# Substitutions in a nanobody designed against a Deinococcus nuclease inhibitor

A helical aspartate, flanked by a tryptophan and a histidine, marks the site that this nanobody addresses on its target, a nuclease inhibitor from Deinococcus. Every structure and binding effect described here is computed, not measured.

Target sequence: MLDVFASPPQGIQEAPHDPRLSAAGHQVALRAINLTCATDERSLMQELMRGLSVPLEATQSWDHLLAALTQPEQAERYGVLLQGYRDFCYRQRRLCDQMDAVLTEAQRILAAQNKQMYLLAAYAEADPKHF

Starting binder: QVQLQESGGGLVQAGDSLRLSCTTSGSDLSIYTMGWFRQAPGEEREFGASITSSGSTNYADSVKGRFTISRDNAKNTVYLQMNSLKAEDTAVYYCAAGLYDFRTGGPTYMYWGQGTQVTVSS

Modelled complex:
Amino acid sequence: MLDVFASPPQGIQEAPHDPRLSAAGHQVALRAINLTCATDERSLMQELMRGLSVPLEATQSWDHLLAALTQPEQAERYGVLLQGYRDFCYRQRRLCDQMDAVLTEAQRILAAQNKQMYLLAAYAEADPKHF
Amino acid sequence: QVQLQESGGGLVQAGDSLRLSCTTSGSDLSIYTMGWFRQAPGEEREFGASITSSGSTNYADSVKGRFTISRDNAKNTVYLQMNSLKAEDTAVYYCAAGLYDFRTGGPTYMYWGQGTQVTVSS
């Protein structure tokens, strides 16, 4: 469980070494996104949709993903853990920028609904070394 | 907060062509559905054209065949190519950014530019 802030800071933050530990009395469920296998926009969007519980039969475009992430049925508070973030963004700068934009905009929209989506980038230290 | 900036408006003659541009700094427009709207003096703002993040387009009947919306995500820019302009096309043209709205089956626009004036004289 993630307990980083009373409300999420804007943008993607470095994950704590153990992001499930509570520091401020809040515990949130984490939804993990594995970026290590994402190689193009379609595969990235499918990993995002799968990890964020967006039905895969939904239209696979950025504006539809953004709309789905901000629907009223979304949980009041949860964390998104982006595994392999630094390597992915090095390999796929443009796609990384688009992902960052969608997630941070969704975070802002959810905040206006009094909802909290925490965005965390995992270091290799948070996963076993020698991947 | 996305701050949209339109450009390319001006005074032209009926029958002329004009291309409007819309961009922003610091935000990635490629994740939004983008639209062009217009408002003539004393009229309500009306839909002109839209383009989704995947490139699908939609046009109001009054401009279909004469206007073309397009986007260049590498330049973070959306365009409205306006051909065969008529006096009734005179309006302030607004760029807008939004997302799909499941309630309506279409876009809901969240961010608006300040507008650019297009004046078509006969």

Numbering is sequential along each chain and follows no antibody scheme. In the starting model the aspartate, target Asp63, forms hydrogen bonds with binder Thr33, Ser53 and the backbone of Ile31. Each step modifies the running best, initially the starting binder.

Step 1. Mutant Asp28Asn/Tyr111Met shows diminished predicted binding. Binder Asp28 in CDR1 only grazes target Asp97, Gln98 and Ala101, while binder Tyr111 in CDR3 hydrogen-bonds to target Glu105 and Arg108. The variant has no reliable pose. Losing either the negative charge or the tyrosine hydroxyl may be responsible, and neither substitution is kept.

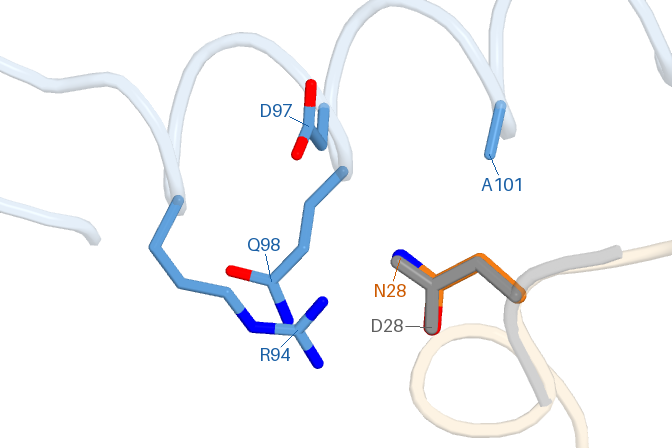
Asp28Asn is overlaid on the earlier pose near target Arg94, Asp97, Gln98 and Ala101, with the old side chain gray, the new one orange and target residues blue. Here and below, any dashes link polar atoms that lie close in one sampled model; the text counts only contacts that most of the models share.

Step 2. When Tyr100Thr/Tyr111Phe is introduced, predicted binding is essentially unchanged. The pose, however, differs. In CDR3, binder position 100 trades packing on target His64 for a backbone hydrogen bond with Ala121 and packing on Ala126. Binder Phe111, lacking the hydroxyl, merely brushes target Val28. The tie therefore says little about tolerance at the original site, and the starting binder stays.

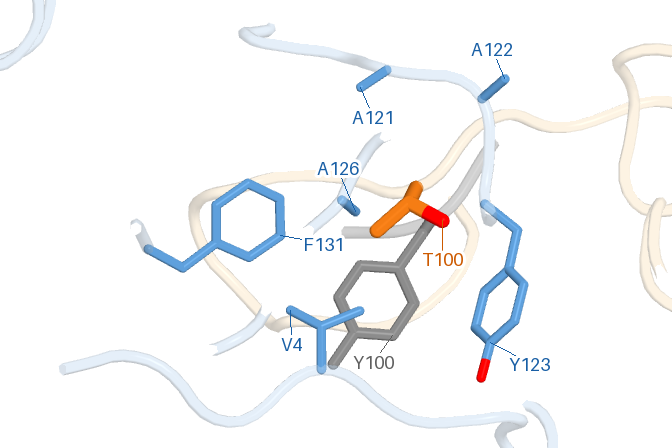
Tyr100Thr is shown in the variant's pose near target Ala121, Tyr123 and Ala126.

Step 3. Once Ser53Ala/Leu99Gly is introduced, the modelled interaction weakens greatly. Binder Ser53 in CDR2 hydrogen-bonds to the backbone of target Trp62 and Asp63 and to the Asp63 side chain, and binder Leu99 in CDR3 rests against target Leu66. Alanine removes the hydroxyl, while glycine removes the packing and may loosen the loop. The variant cannot be placed with confidence and is dropped.

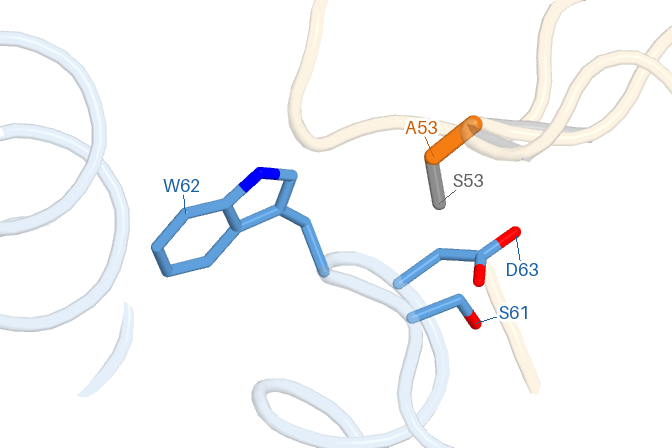
Ser53Ala is overlaid beside target Ser61, Trp62 and Asp63.

Step 4. If Ser30Ala/Tyr32Asn/Leu99Ile is made, the binder is expected to bind far worse. In CDR1, binder Ser30 hydrogen-bonds to target Gln98, and binder Tyr32 lies against target Leu66 and Glu105. The substitutions remove a hydroxyl and an aromatic ring and move the branch point at position 99. With no dependable pose, their effects cannot be separated, and none is retained.

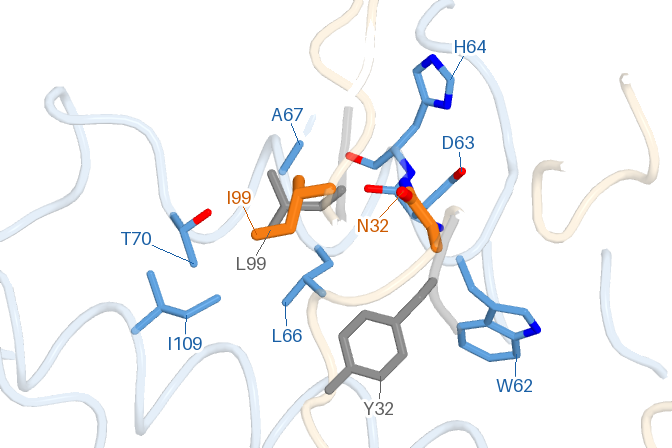
Leu99Ile and Tyr32Asn are overlaid near target Leu66, Ala67 and Ile109.

Step 5. Mutant Tyr32Gly/Phe102Asn has sharply diminished predicted binding. Along with the Tyr32 ring, the binder loses that of Phe102 in CDR3, which covers target Ala67, Ala68 and Gln71. No convincing pose emerges, plausibly because too little aromatic surface remains against the helix. The running best stands.

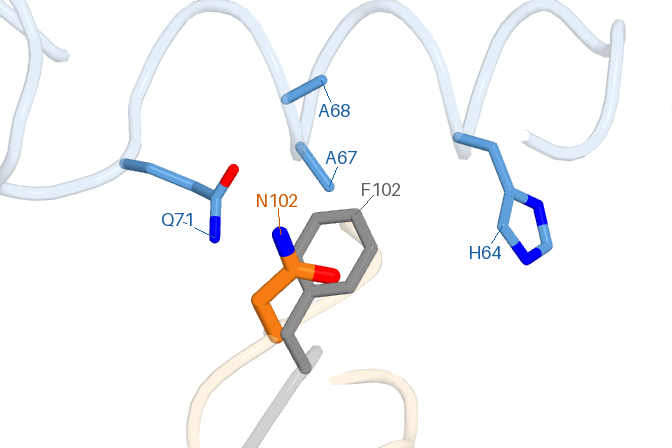
Phe102Asn is overlaid near target His64, Ala67, Ala68 and Gln71.

Step 6. When Leu99Ile/Tyr100Arg/Met110Leu is introduced, computed binding is greatly weakened. The original CDR3 residues pack against target Leu66, His64 and Ile109, respectively. Arginine puts a flexible charge in place of a ring, and the other substitutions reshape nonpolar contacts. Leu99Ile also appears in step 4, but is never tested alone. The variant lacks a reliable pose and is set aside.

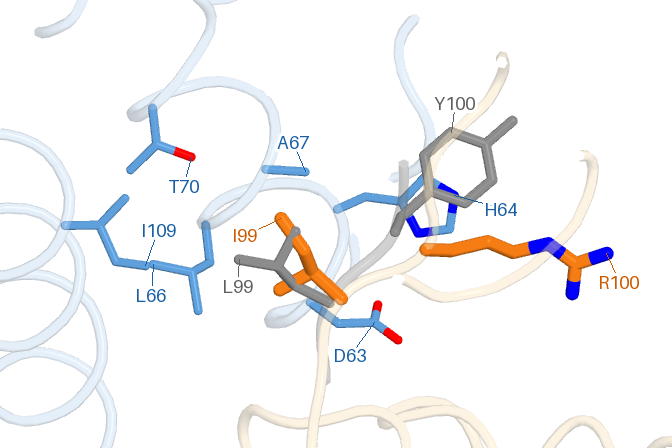
Leu99Ile and Tyr100Arg are overlaid near target Asp63, His64, Leu66 and Ala67.

Step 7. Once Ser54Ala/Phe102Tyr is introduced, the predicted interaction strengthens. Binder Tyr102 keeps the packing on target Ala67, Ala68 and Gln71 and adds a hydrogen bond to the His64 backbone. Binder position 54 in CDR2 only skims target Ser61, before and after. The new hydroxyl is thus the likelier cause, though it is not isolated. Both substitutions enter the running best.

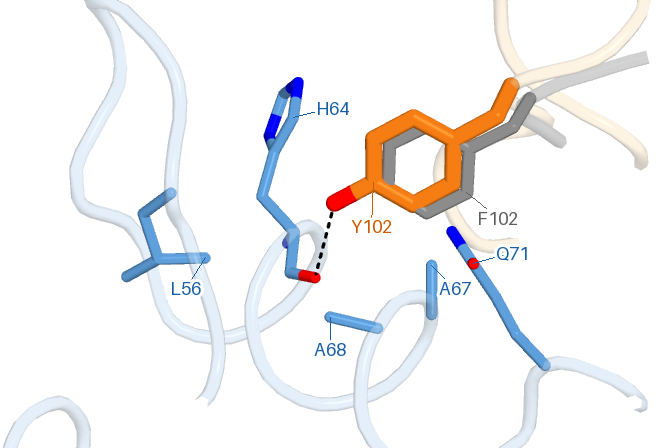
Phe102Tyr is shown with target His64, Ala67, Ala68 and Gln71.

Step 8. If Ile31Lys/Tyr102Gln is made, the binder is predicted to bind far worse. Binder Ile31 in CDR1 occupies a nonpolar patch of target Trp62, Ala101 and Val102, where burying a charged lysine would probably be costly. Glutamine also removes the ring at binder position 102. No trustworthy pose is available to distinguish these effects, and the pair is discarded.

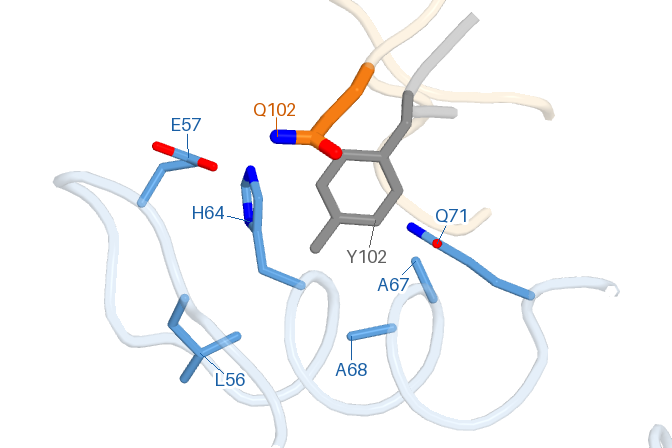
Tyr102Gln is overlaid near target His64, Ala67, Ala68 and Gln71.

Step 9. Mutant Leu99Pro/Thr108Ser shows greatly enhanced predicted binding and becomes the running best. Binder Pro99 touches target Leu66 and Ala67 as the leucine does, and binder position 108 in CDR3 makes no lasting contact in either form. Elsewhere, binder Tyr100 gains packing and a backbone-to-backbone hydrogen bond with target Asp63, and binder Tyr111 gains packing on target Glu105. Binder Tyr102 loses its bond to the target His64 backbone and its packing on Ala67 and Gln71. Proline may hold CDR3 in a favorable shape, although a contribution from Ser108 cannot be excluded.

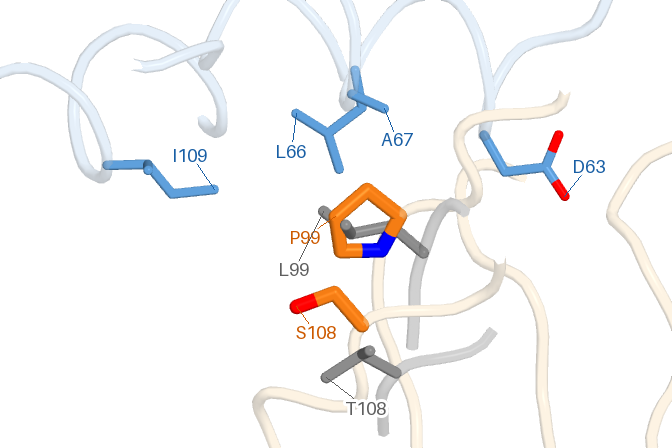
Leu99Pro and Thr108Ser are shown with target Asp63, Leu66, Ala67 and Ile109.

Step 10. When Ile31Phe/Pro99Leu is introduced, modelled binding is severely weakened. Both new side chains still pack against the target, but the pose shifts. Binder residues 31 and 100 lose their backbone bonds to target Asp63. A salt bridge from binder Asp28 to target Arg94 also disappears, as does the bond from binder Ser30 to target Gln98. A new bond from the binder Tyr100 backbone to target Gln71 apparently does not compensate. Extra bulk at position 31 or a freer loop could cause the shift, and neither substitution is kept.

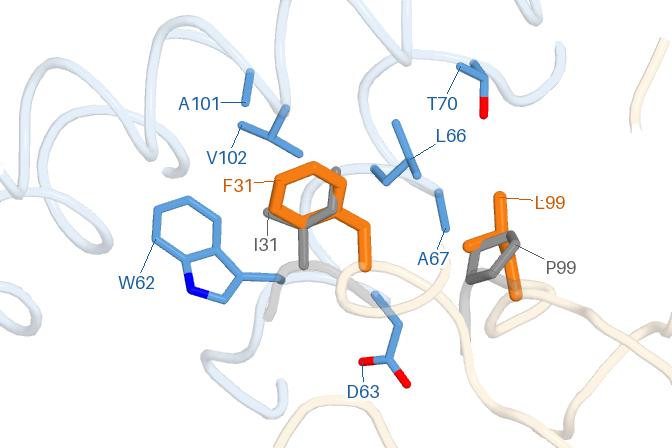
Ile31Phe and Pro99Leu are shown with target Trp62, Asp63, Leu66, Ala67 and Val102.

Step 11. Once Tyr102Gln/Met110Ile/Tyr111His is introduced, the computed interaction strengthens, and all three are carried forward. Binder Tyr102 packs on target Thr59 and His64 and bonds to the latter through its own backbone. The glutamine instead hydrogen-bonds to Thr59 while still lying against His64. Binder Ile110 retains the contact with target Ile109, and binder His111 keeps the hydrogen bond to target Glu105, though not the packing. The Thr59 bond may help, but credit cannot be assigned. Glutamine's acceptance here casts suspicion on Ile31Lys in step 8, although CDR3 has since changed.

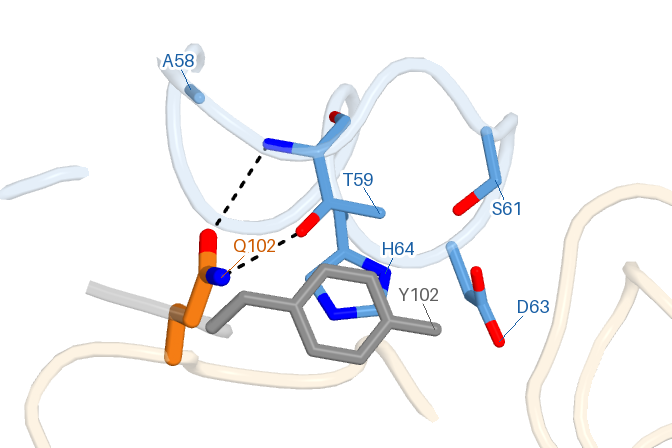
Tyr102Gln is shown with target Thr59, Ser61 and His64.

Step 12. If Ser53Asn/Ile110Phe is made, predicted binding is far worse. Both substitutions add bulk, one where binder Ser53 bonds to target Trp62 and Asp63, the other where binder Ile110 meets target Ile109. Crowding at either place could explain why no credible pose forms. The running best is unchanged.

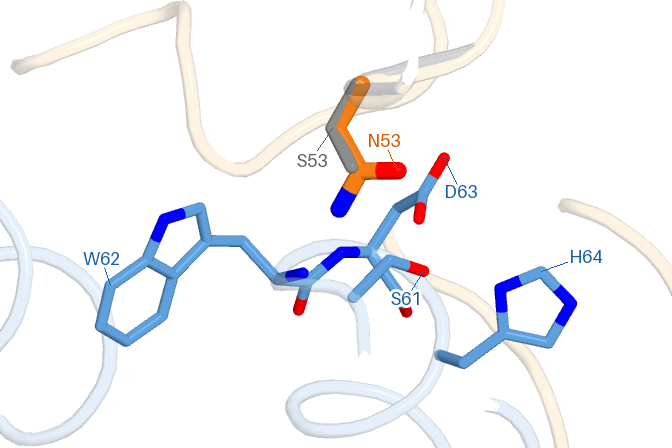
Ser53Asn is overlaid beside target Ser61, Trp62, Asp63 and His64.

Step 13. Mutant Ser53Thr/Tyr100His has greatly diminished predicted binding. Threonine keeps a hydroxyl, but its extra methyl may not fit beside target Asp63. Histidine offers a smaller, more polar ring where binder Tyr100 lies on target Asp63 and His64. The variant's placement is uncertain, so neither explanation is confirmed, and the pair is dropped.

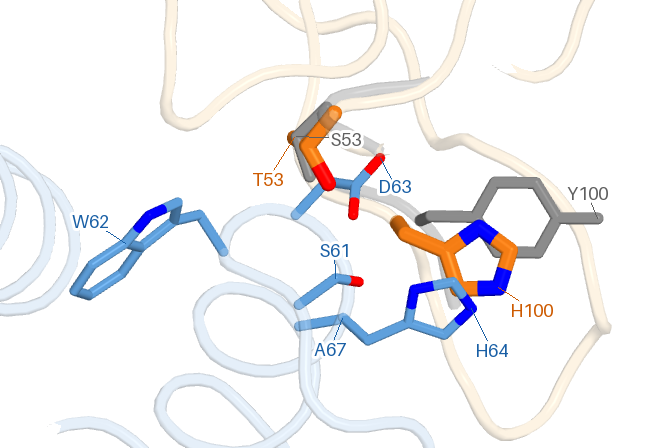
Ser53Thr and Tyr100His are overlaid near target Trp62, Asp63 and His64.

Step 14. When Tyr100Lys/Arg103Lys is introduced, computed binding is much weakened. Binder Arg103 in CDR3 packs against and hydrogen-bonds to target Gln71 and forms a salt bridge with Glu73. Lysine preserves the charge but lacks arginine's flat, multi-donor tip, and at position 100 it removes the ring. Either loss may matter. The variant has no settled pose and is not retained.

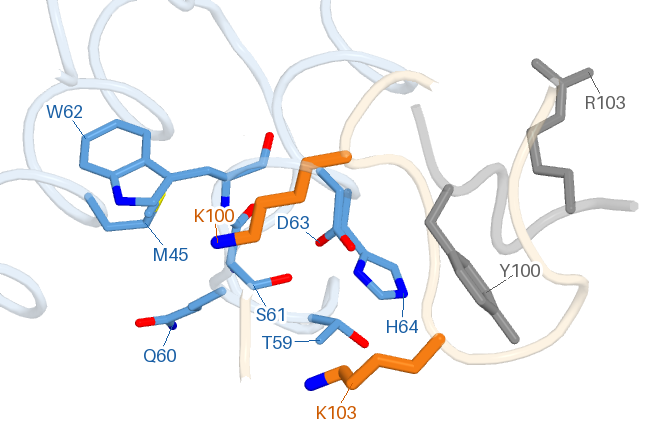
Tyr100Lys and Arg103Lys are overlaid with target Thr59, Ser61, Asp63 and His64.

Step 15. Once Ser53Arg/Gln102Glu is introduced, the predicted interaction weakens drastically. Arginine complements the charge of target Asp63 but is probably too large for the serine's place. Glutamate removes the amide donor and adds a charge where binder Gln102 meets target Thr59 and His64. No reliable pose results, and the running best stays.

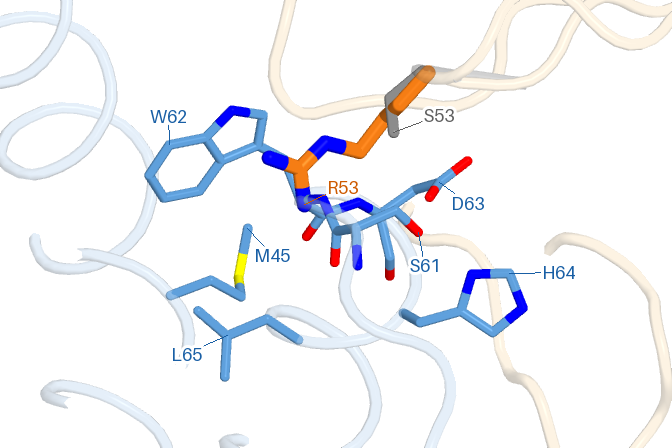
Ser53Arg is overlaid beside target Ser61, Trp62, Asp63 and His64.

Step 16. If Ser53Ala/Gln102His is made, the binder is expected to bind worse. Binder Ala53 keeps its packing and backbone bond to target Asp63 but loses the hydroxyl's bonds. Binder His102 loses the bond to target Thr59 and scarcely reaches His64, while binder Arg103 lets go of target Gln71. The surviving pose suggests that alanine fits at position 53 in this background, though with fewer interactions. Neither substitution is kept.

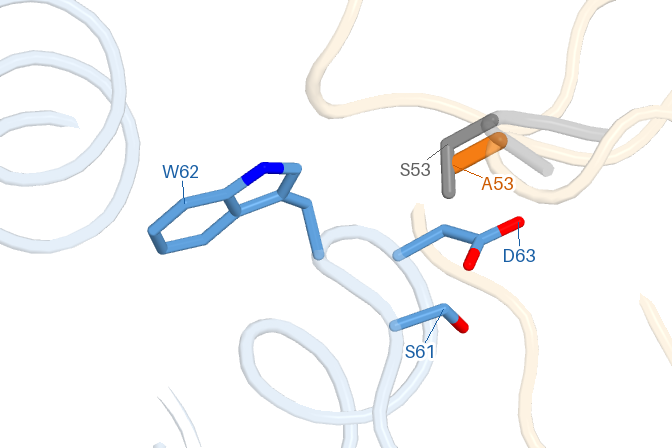
Ser53Ala is shown with target Ser61, Trp62 and Asp63.

The best design overall is that of step 11. It carries Ser54Ala/Leu99Pro/Phe102Gln/Thr108Ser/Met110Ile/Tyr111His, has a confidently modelled interface and is predicted to bind far better than the start.

Final binder: QVQLQESGGGLVQAGDSLRLSCTTSGSDLSIYTMGWFRQAPGEEREFGASITSAGSTNYADSVKGRFTISRDNAKNTVYLQMNSLKAEDTAVYYCAAGPYDQRTGGPSYIHWGQGTQVTVSS

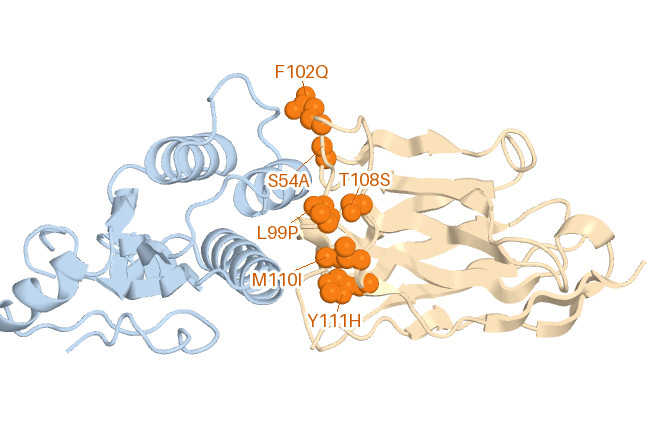
The final complex is shown with the target pale blue, the binder pale orange and side chains that differ from the start as orange spheres.

The predictions favor a binder that surrounds target Asp63 with hydrogen bonds, using small hydroxyl side chains at binder positions 33 and 53 and the backbone at 31 and 100. Around this center they favor compact nonpolar residues: Ile31 on the target's Trp62 patch, Pro99 (introduced with Ser108) on target Leu66 and Ala67, and Ile110 on target Ile109. Binder Tyr32 and Tyr100 supply aromatic packing. The favored polar residues are binder Asp28, Ser30, Gln102, Arg103 and His111, which meet target Arg94, Gln98, Thr59, Glu73 and Glu105, respectively.

The predictions disfavor replacing binder Ser53, especially with anything larger, adding charge or bulk at position 31, and removing the tyrosines at 32 and 100, which accompanies a lost or different pose. Because every step combines substitutions, each of these preferences remains an inference.